Interviewer: The target is a putative bacterial pterin-4-alpha-carbinolamine dehydratase.

Its sequence is: MKTLSDQQIRENLQQLDSTWQLEGQFIKRSFRLKDFTAAFSFMTAVALLAEKADHHPNWENSYNRVNIALTTHSAGGLTEKDFYLATKIDAYFRQIS

The starting minibinder is: MDIDSPEFRRANRLIQRAFRRRVRRLRRSGLSDNEKIERITTEIFRLFRKYRVPGTFRFEWWD

Co-folded model of the target and the binder:
Amino acid sequence: MKTLSDQQIRENLQQLDSTWQLEGQFIKRSFRLKDFTAAFSFMTAVALLAEKADHHPNWENSYNRVNIALTTHSAGGLTEKDFYLATKIDAYFRQIS
Amino acid sequence: MDIDSPEFRRANRLIQRAFRRRVRRLRRSGLSDNEKIERITTEIFRLFRKYRVPGTFRFEWWD
């Protein structure tokens, strides 16, 4: 699997929610939910998406906030898998918002 | 429970492992996405109460 060029990364970021940010070899977004129950339900949905895609985020939760970071460790950077999963996460978040 | 304590780290690891098992098991089920979410969250919230987790959770990479 091949890492994306800087131009490809910029183009893919334009297709995502504007709050996704490039940070080193990661793309990151913070999500804020109504409360911890909603945050954990969101994380559960993301986990199911990740299992289906066979690609998993680095993430953490604090009360009503979920921080998601995506990279492809085996490639040493960002790949199409990272942006595919980010797209699915964005779509789900829009659905429940 | 202090989120930096060894007790929290142990509970978080155990709950994360249980969470991963539930997600993987239910991926192949015929249940709807909403039913999977509800069933997983119900079971994991039971563990949160058992271990007195303070409403925060930390995931690591899933490999």

Designer: All structures and binding effects here are predicted from modelled interfaces, not measured.

Interviewer: The first step is F48D, in the binder's second helix, where Phe48 rests against target Phe36 and Phe40. What does it do to the complex's predicted strength?

Designer: It weakens it greatly, and no reliable pose emerges. Burying a charge against those aromatic rings is probably costly.

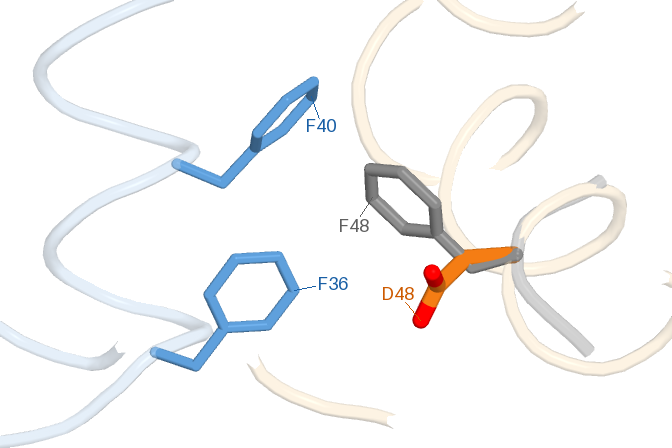
F48D beside target Phe36 and Phe40, with the old side chain gray, the new one orange and target residues blue. These views use one predicted model apiece and draw its polar contacts as dashes; the discussion ignores those that don't recur across predictions.

Interviewer: The binder's loop residue Trp62 touches target Ala47 and His56. Does W62N tighten or loosen the modelled complex?

Designer: It loosens it. Asn62 only grazes His56, although binder Trp61 picks up target Glu51. Asparagine likely cannot replace the broad ring surface.

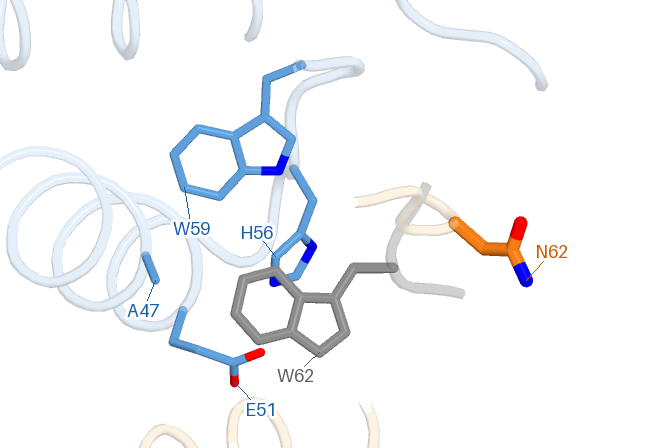
W62N with target Ala47, Glu51, His56 and Trp59.

Interviewer: In the binder's first helix, Phe19 meets target Phe40, Thr44 and Ala47. Would F19Y bind less well than the incumbent, the best design so far?

Designer: Yes, far less well, the model predicts. Tyrosine keeps those contacts and adds hydrogen bonds to target Thr44 and the backbone of Met43 and Thr44. These may not repay the cost of stripping water from its hydroxyl.

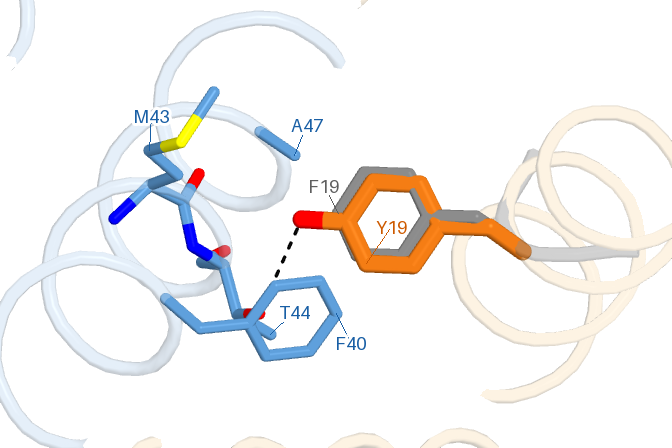
F19Y with target Phe40, Met43, Thr44 and Ala47.

Interviewer: Phe45, in the binder's second helix, lies against target Phe36, Thr37 and Phe40. How does F45Y affect predicted strength?

Designer: It weakens the complex. Tyr45 hydrogen-bonds to the Thr37 backbone but loses Phe36, and binder Ile37 loses target Ser41. The hydroxyl may pull the ring out of place.

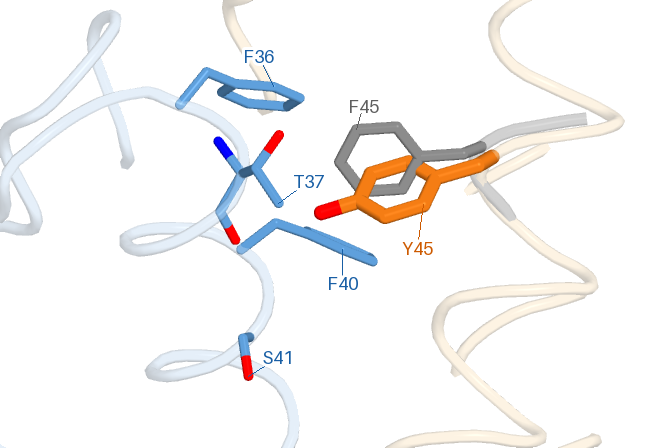
F45Y with target Phe36, Thr37, Phe40 and Ser41.

Interviewer: On the same helix, Thr41 contacts target Phe40 and Ser41. Does T41L tighten or loosen the modelled complex?

Designer: It loosens it. Leucine keeps both contacts, but binder Ile37 trades target Ser41 for Leu48, and binder Arg24 loses its packing against target Glu51. The extra bulk may shift the binder.

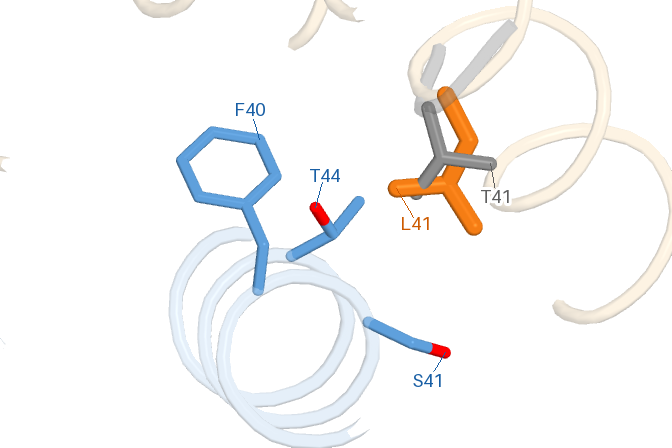
T41L with target Phe40, Ser41 and Thr44.

Interviewer: A turn earlier, binder Ile37 sits against target Ser41, Thr44 and Ala45. Would I37Y bind less well than the incumbent?

Designer: Yes, predicted binding is far poorer, with no dependable pose. The space beside these small residues probably cannot hold a ring.

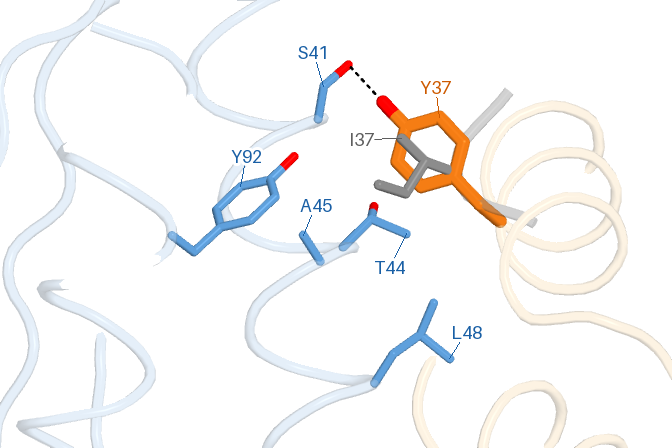
I37Y with target Ser41, Thr44, Ala45, Leu48 and Tyr92.

Interviewer: Phe57, on the binder's strand, touches target Phe40 and pairs with the backbone of target Asn61. What does F57R do to predicted strength?

Designer: It lowers it sharply, leaving the pose uncertain. Arginine could offer the same backbone bonds, so the likely problem is a charge replacing the ring beside Phe40.

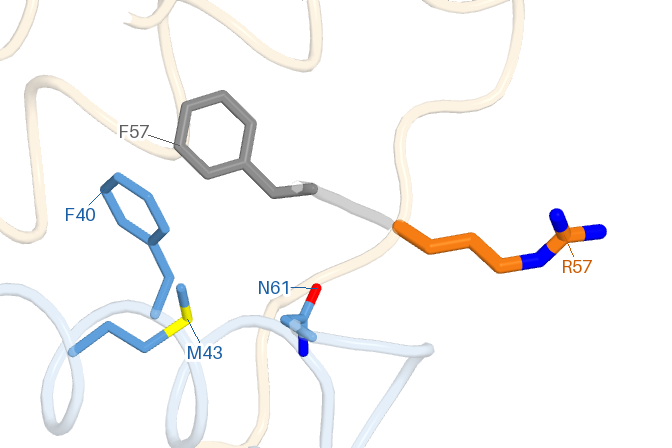
F57R laid onto the earlier design's pose, with target Phe40, Met43 and Asn61.

Interviewer: Back at binder Phe45, against target Phe36, Thr37 and Phe40, does F45E tighten or loosen the modelled complex?

Designer: It loosens it greatly, and the binder cannot be placed reliably. This largely nonpolar patch presumably offers a carboxylate little compensation for leaving water.

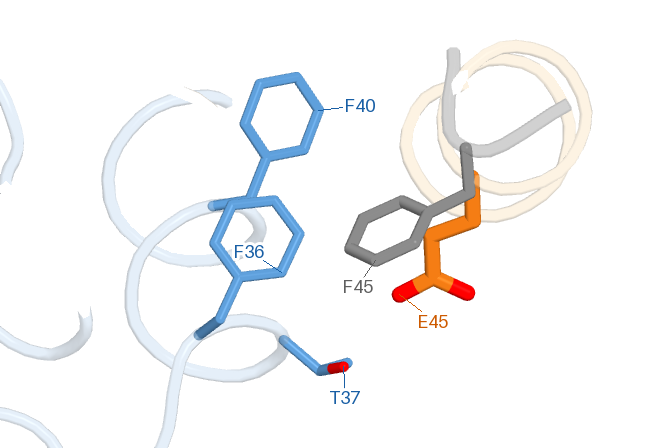
F45E with target Phe36, Thr37 and Phe40.

Interviewer: W62S replaces the binder tryptophan touching target Ala47 and His56. Would it bind less well than the incumbent?

Designer: Yes, less well in the prediction. Ser62 merely brushes target His56, Pro57, Asn58 and His73. New contacts elsewhere, including binder Trp61 with target Ala47 and binder Asp63 with target His55, apparently cannot make up for the ring.

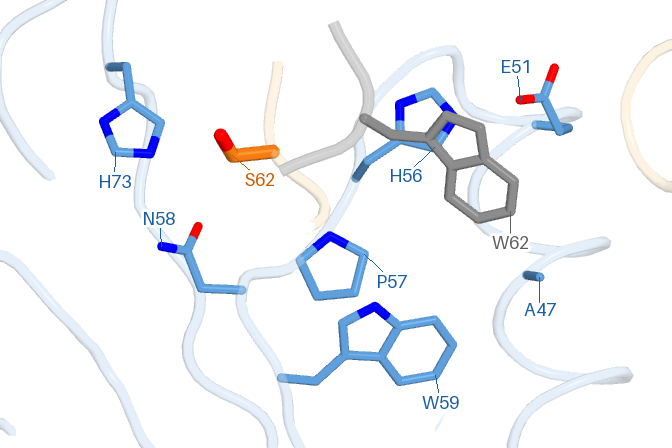
W62S with target Ala47, His56, Pro57, Asn58 and His73.

Interviewer: What does F19R, at the binder's contact with target Phe40, Thr44 and Ala47, do to predicted strength?

Designer: It weakens the complex severely, with no trustworthy pose. Together with tyrosine, this suggests the site rejects polar groups.

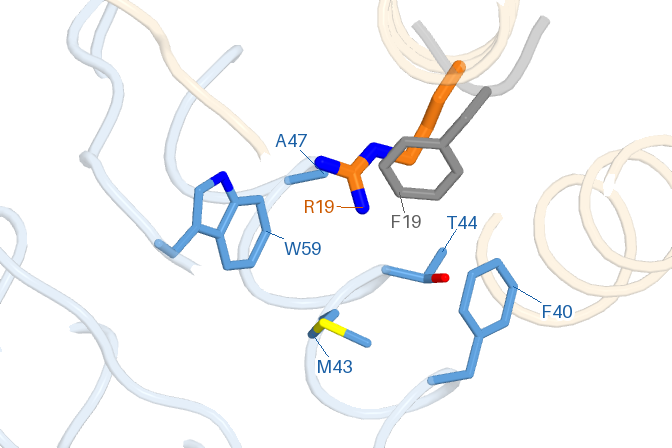
F19R with target Phe40, Met43, Thr44, Ala47 and Trp59.

Interviewer: F48A removes a binder ring from target Phe36 and Phe40. Is the modelled complex tighter or looser?

Designer: Looser. Ala48 makes no lasting contact, though binder Phe57 now reaches Phe36. Leaving a gap seems less damaging than introducing aspartate's charge.

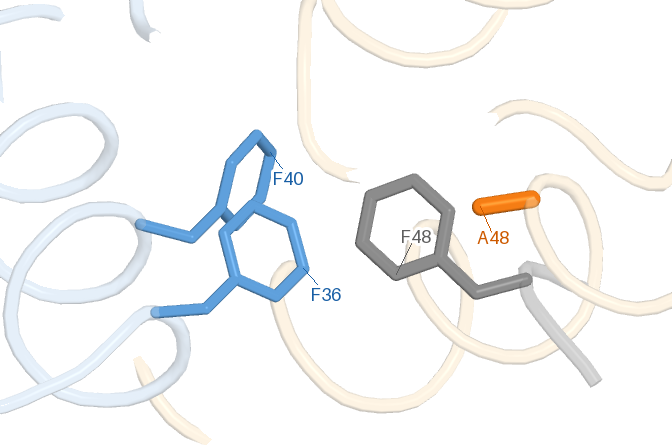
F48A with target Phe36 and Phe40.

Interviewer: Ile44, in the binder's second helix, leans on target Phe40. Would I44K bind less well than the incumbent?

Designer: Yes, it is predicted to bind far less well, and its pose is unresolved. Lysine probably brings charge into the hydrophobic center of the interface.

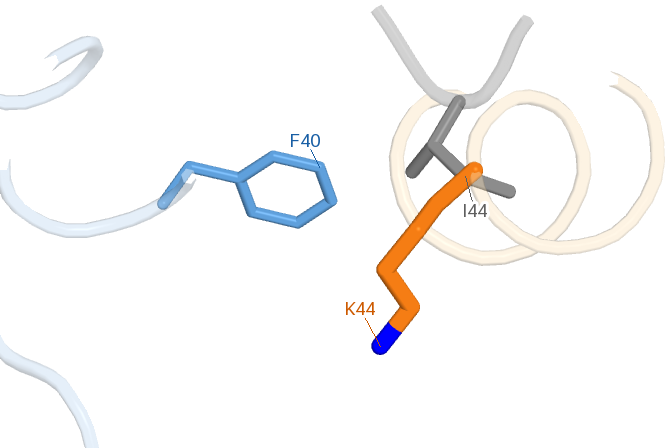
I44K with target Phe40.

Interviewer: What does F45D do to predicted strength, replacing the binder ring against target Phe36, Thr37 and Phe40?

Designer: It reduces it greatly, without a credible pose. Aspartate likely shares glutamate's charge penalty while filling even less space.

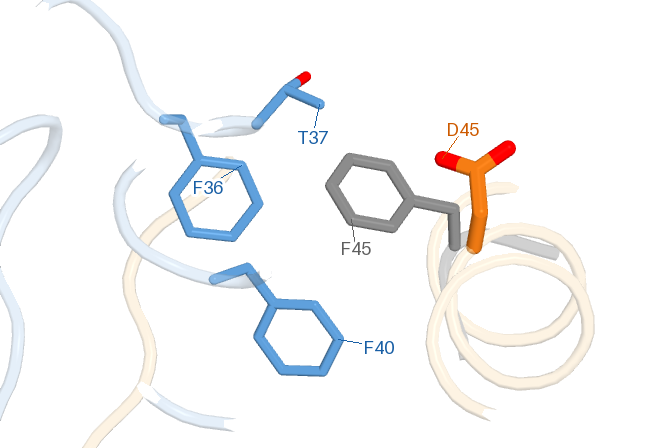
F45D with target Phe36, Thr37 and Phe40.

Interviewer: Ile40, in the binder's second helix, touches target Thr44. Does I40Q tighten or loosen the modelled complex?

Designer: It loosens it drastically, and the placement is uncertain. That contact alone hardly explains it; isoleucine may also support the binder's own fold.

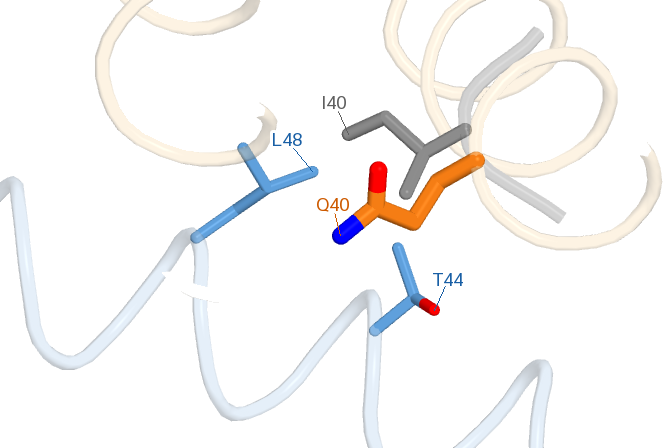
I40Q with target Thr44 and Leu48.

Interviewer: Would W62V, in the binder loop beside target Ala47 and His56, bind less well than the incumbent?

Designer: Yes, far less well by prediction, with no settled pose. Hydrophobicity alone seems insufficient, and valine's branching may constrain the loop.

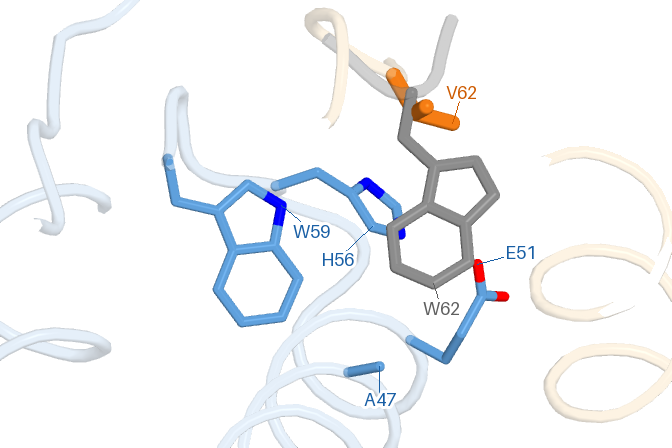
W62V with target Ala47, Glu51, His56 and Trp59.

Interviewer: F45L puts leucine where binder Phe45 meets target Phe36, Thr37 and Phe40. What happens to predicted strength?

Designer: It rises, and this variant replaces the starting design as the incumbent. Leu45 keeps all those contacts, while binder Ile37 gains target Tyr92 and binder Thr41 hydrogen-bonds to target Thr44. A smaller, still nonpolar side chain may let the helix settle better.

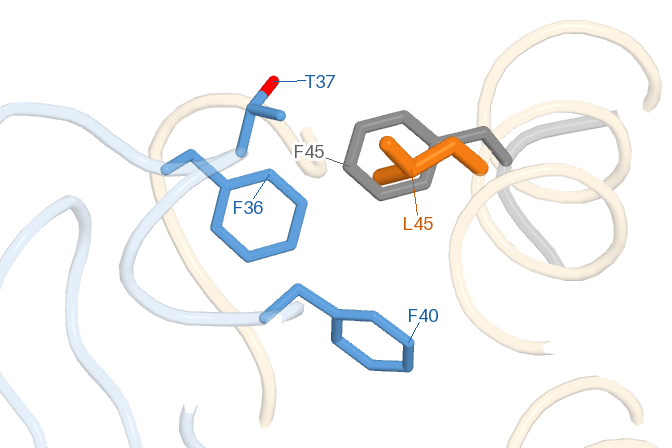
F45L with target Phe36, Thr37 and Phe40.

Interviewer: Arg24, in the binder's first helix, lies against target Glu51 and forms a salt bridge with it. Does adding R24K tighten or loosen the modelled complex?

Designer: Neither; it is about unchanged, so Arg24 stays. Lysine loses the packing but keeps the salt bridge, suggesting that either positive side chain serves.

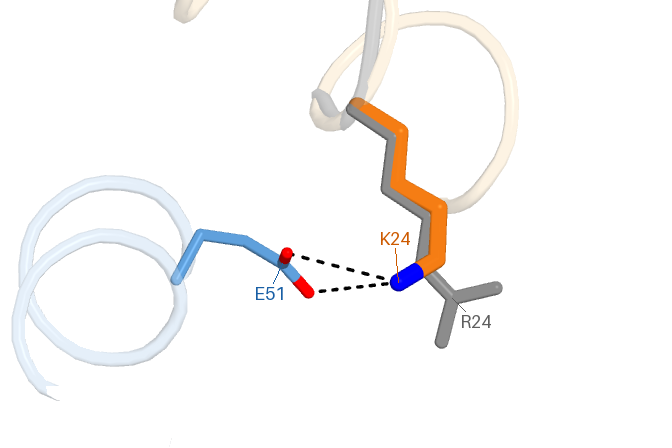
R24K with target Glu51.

Interviewer: Binder Ile37 now touches target Ser41, Thr44, Ala45 and Tyr92. Would I37F bind less well than the incumbent?

Designer: Yes, the prediction is far worse and gives no reliable pose. Since tyrosine fares similarly, ring bulk is a likelier cause than its hydroxyl.

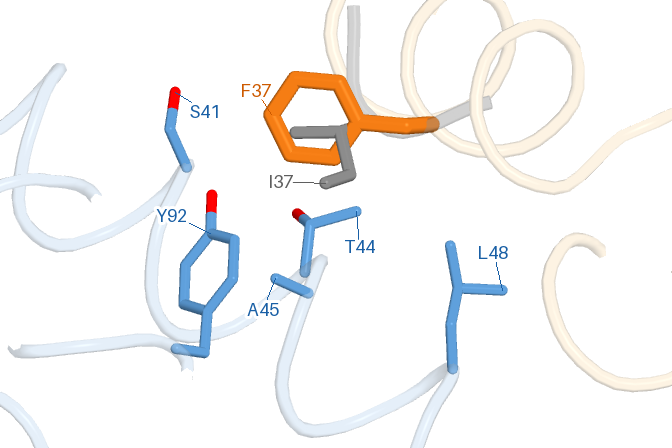
I37F with target Ser41, Thr44, Ala45, Leu48 and Tyr92.

Interviewer: In the incumbent, loop residue Gly55 only skims target Phe36. What does G55Q do to predicted strength?

Designer: It strengthens the complex, and the substitution is kept. Gln55 rests against target Phe36 and Tyr63 and restores a backbone hydrogen bond with Tyr63 seen in the starting design. Its side chain probably covers aromatic surface that glycine cannot reach.

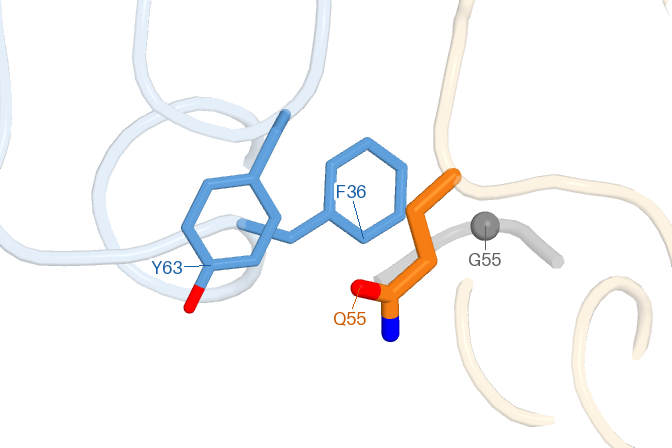
G55Q with target Phe36 and Tyr63.

Interviewer: Which design is best overall?

Designer: The one carrying F45L and G55Q. It is predicted to bind far better than the start, and its interface is modelled with confidence.

Its sequence is: MDIDSPEFRRANRLIQRAFRRRVRRLRRSGLSDNEKIERITTEILRLFRKYRVPQTFRFEWWD

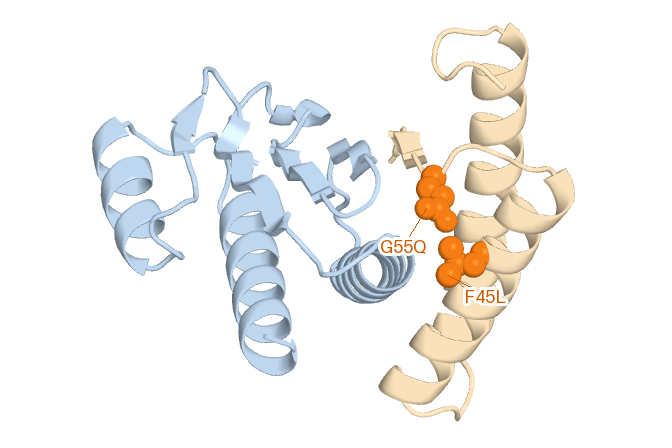
The final complex, with the target pale blue, the binder pale orange and binder Leu45 and Gln55 as orange spheres.

Interviewer: What does this target want from a binder?

Designer: The predictions favor a well-fitted nonpolar cover over target Phe36, Phe40 and Thr44. On the binder, that means phenylalanine at 19, 48 and 57, isoleucine at 37, 40 and 44, leucine at 45, and threonine rather than leucine at 41.

Around that core, they favor glutamine at 55, a strand pairing with target Trp59 and Asn61, and a positive side chain at 24 facing target Glu51. Tryptophan beats every replacement tried at binder position 62, although it is not among the final model's contacts, so its role is uncertain.

They disfavor charges in the core, rings at 37, and hydroxyls added at 19 or 45, even when those make new hydrogen bonds.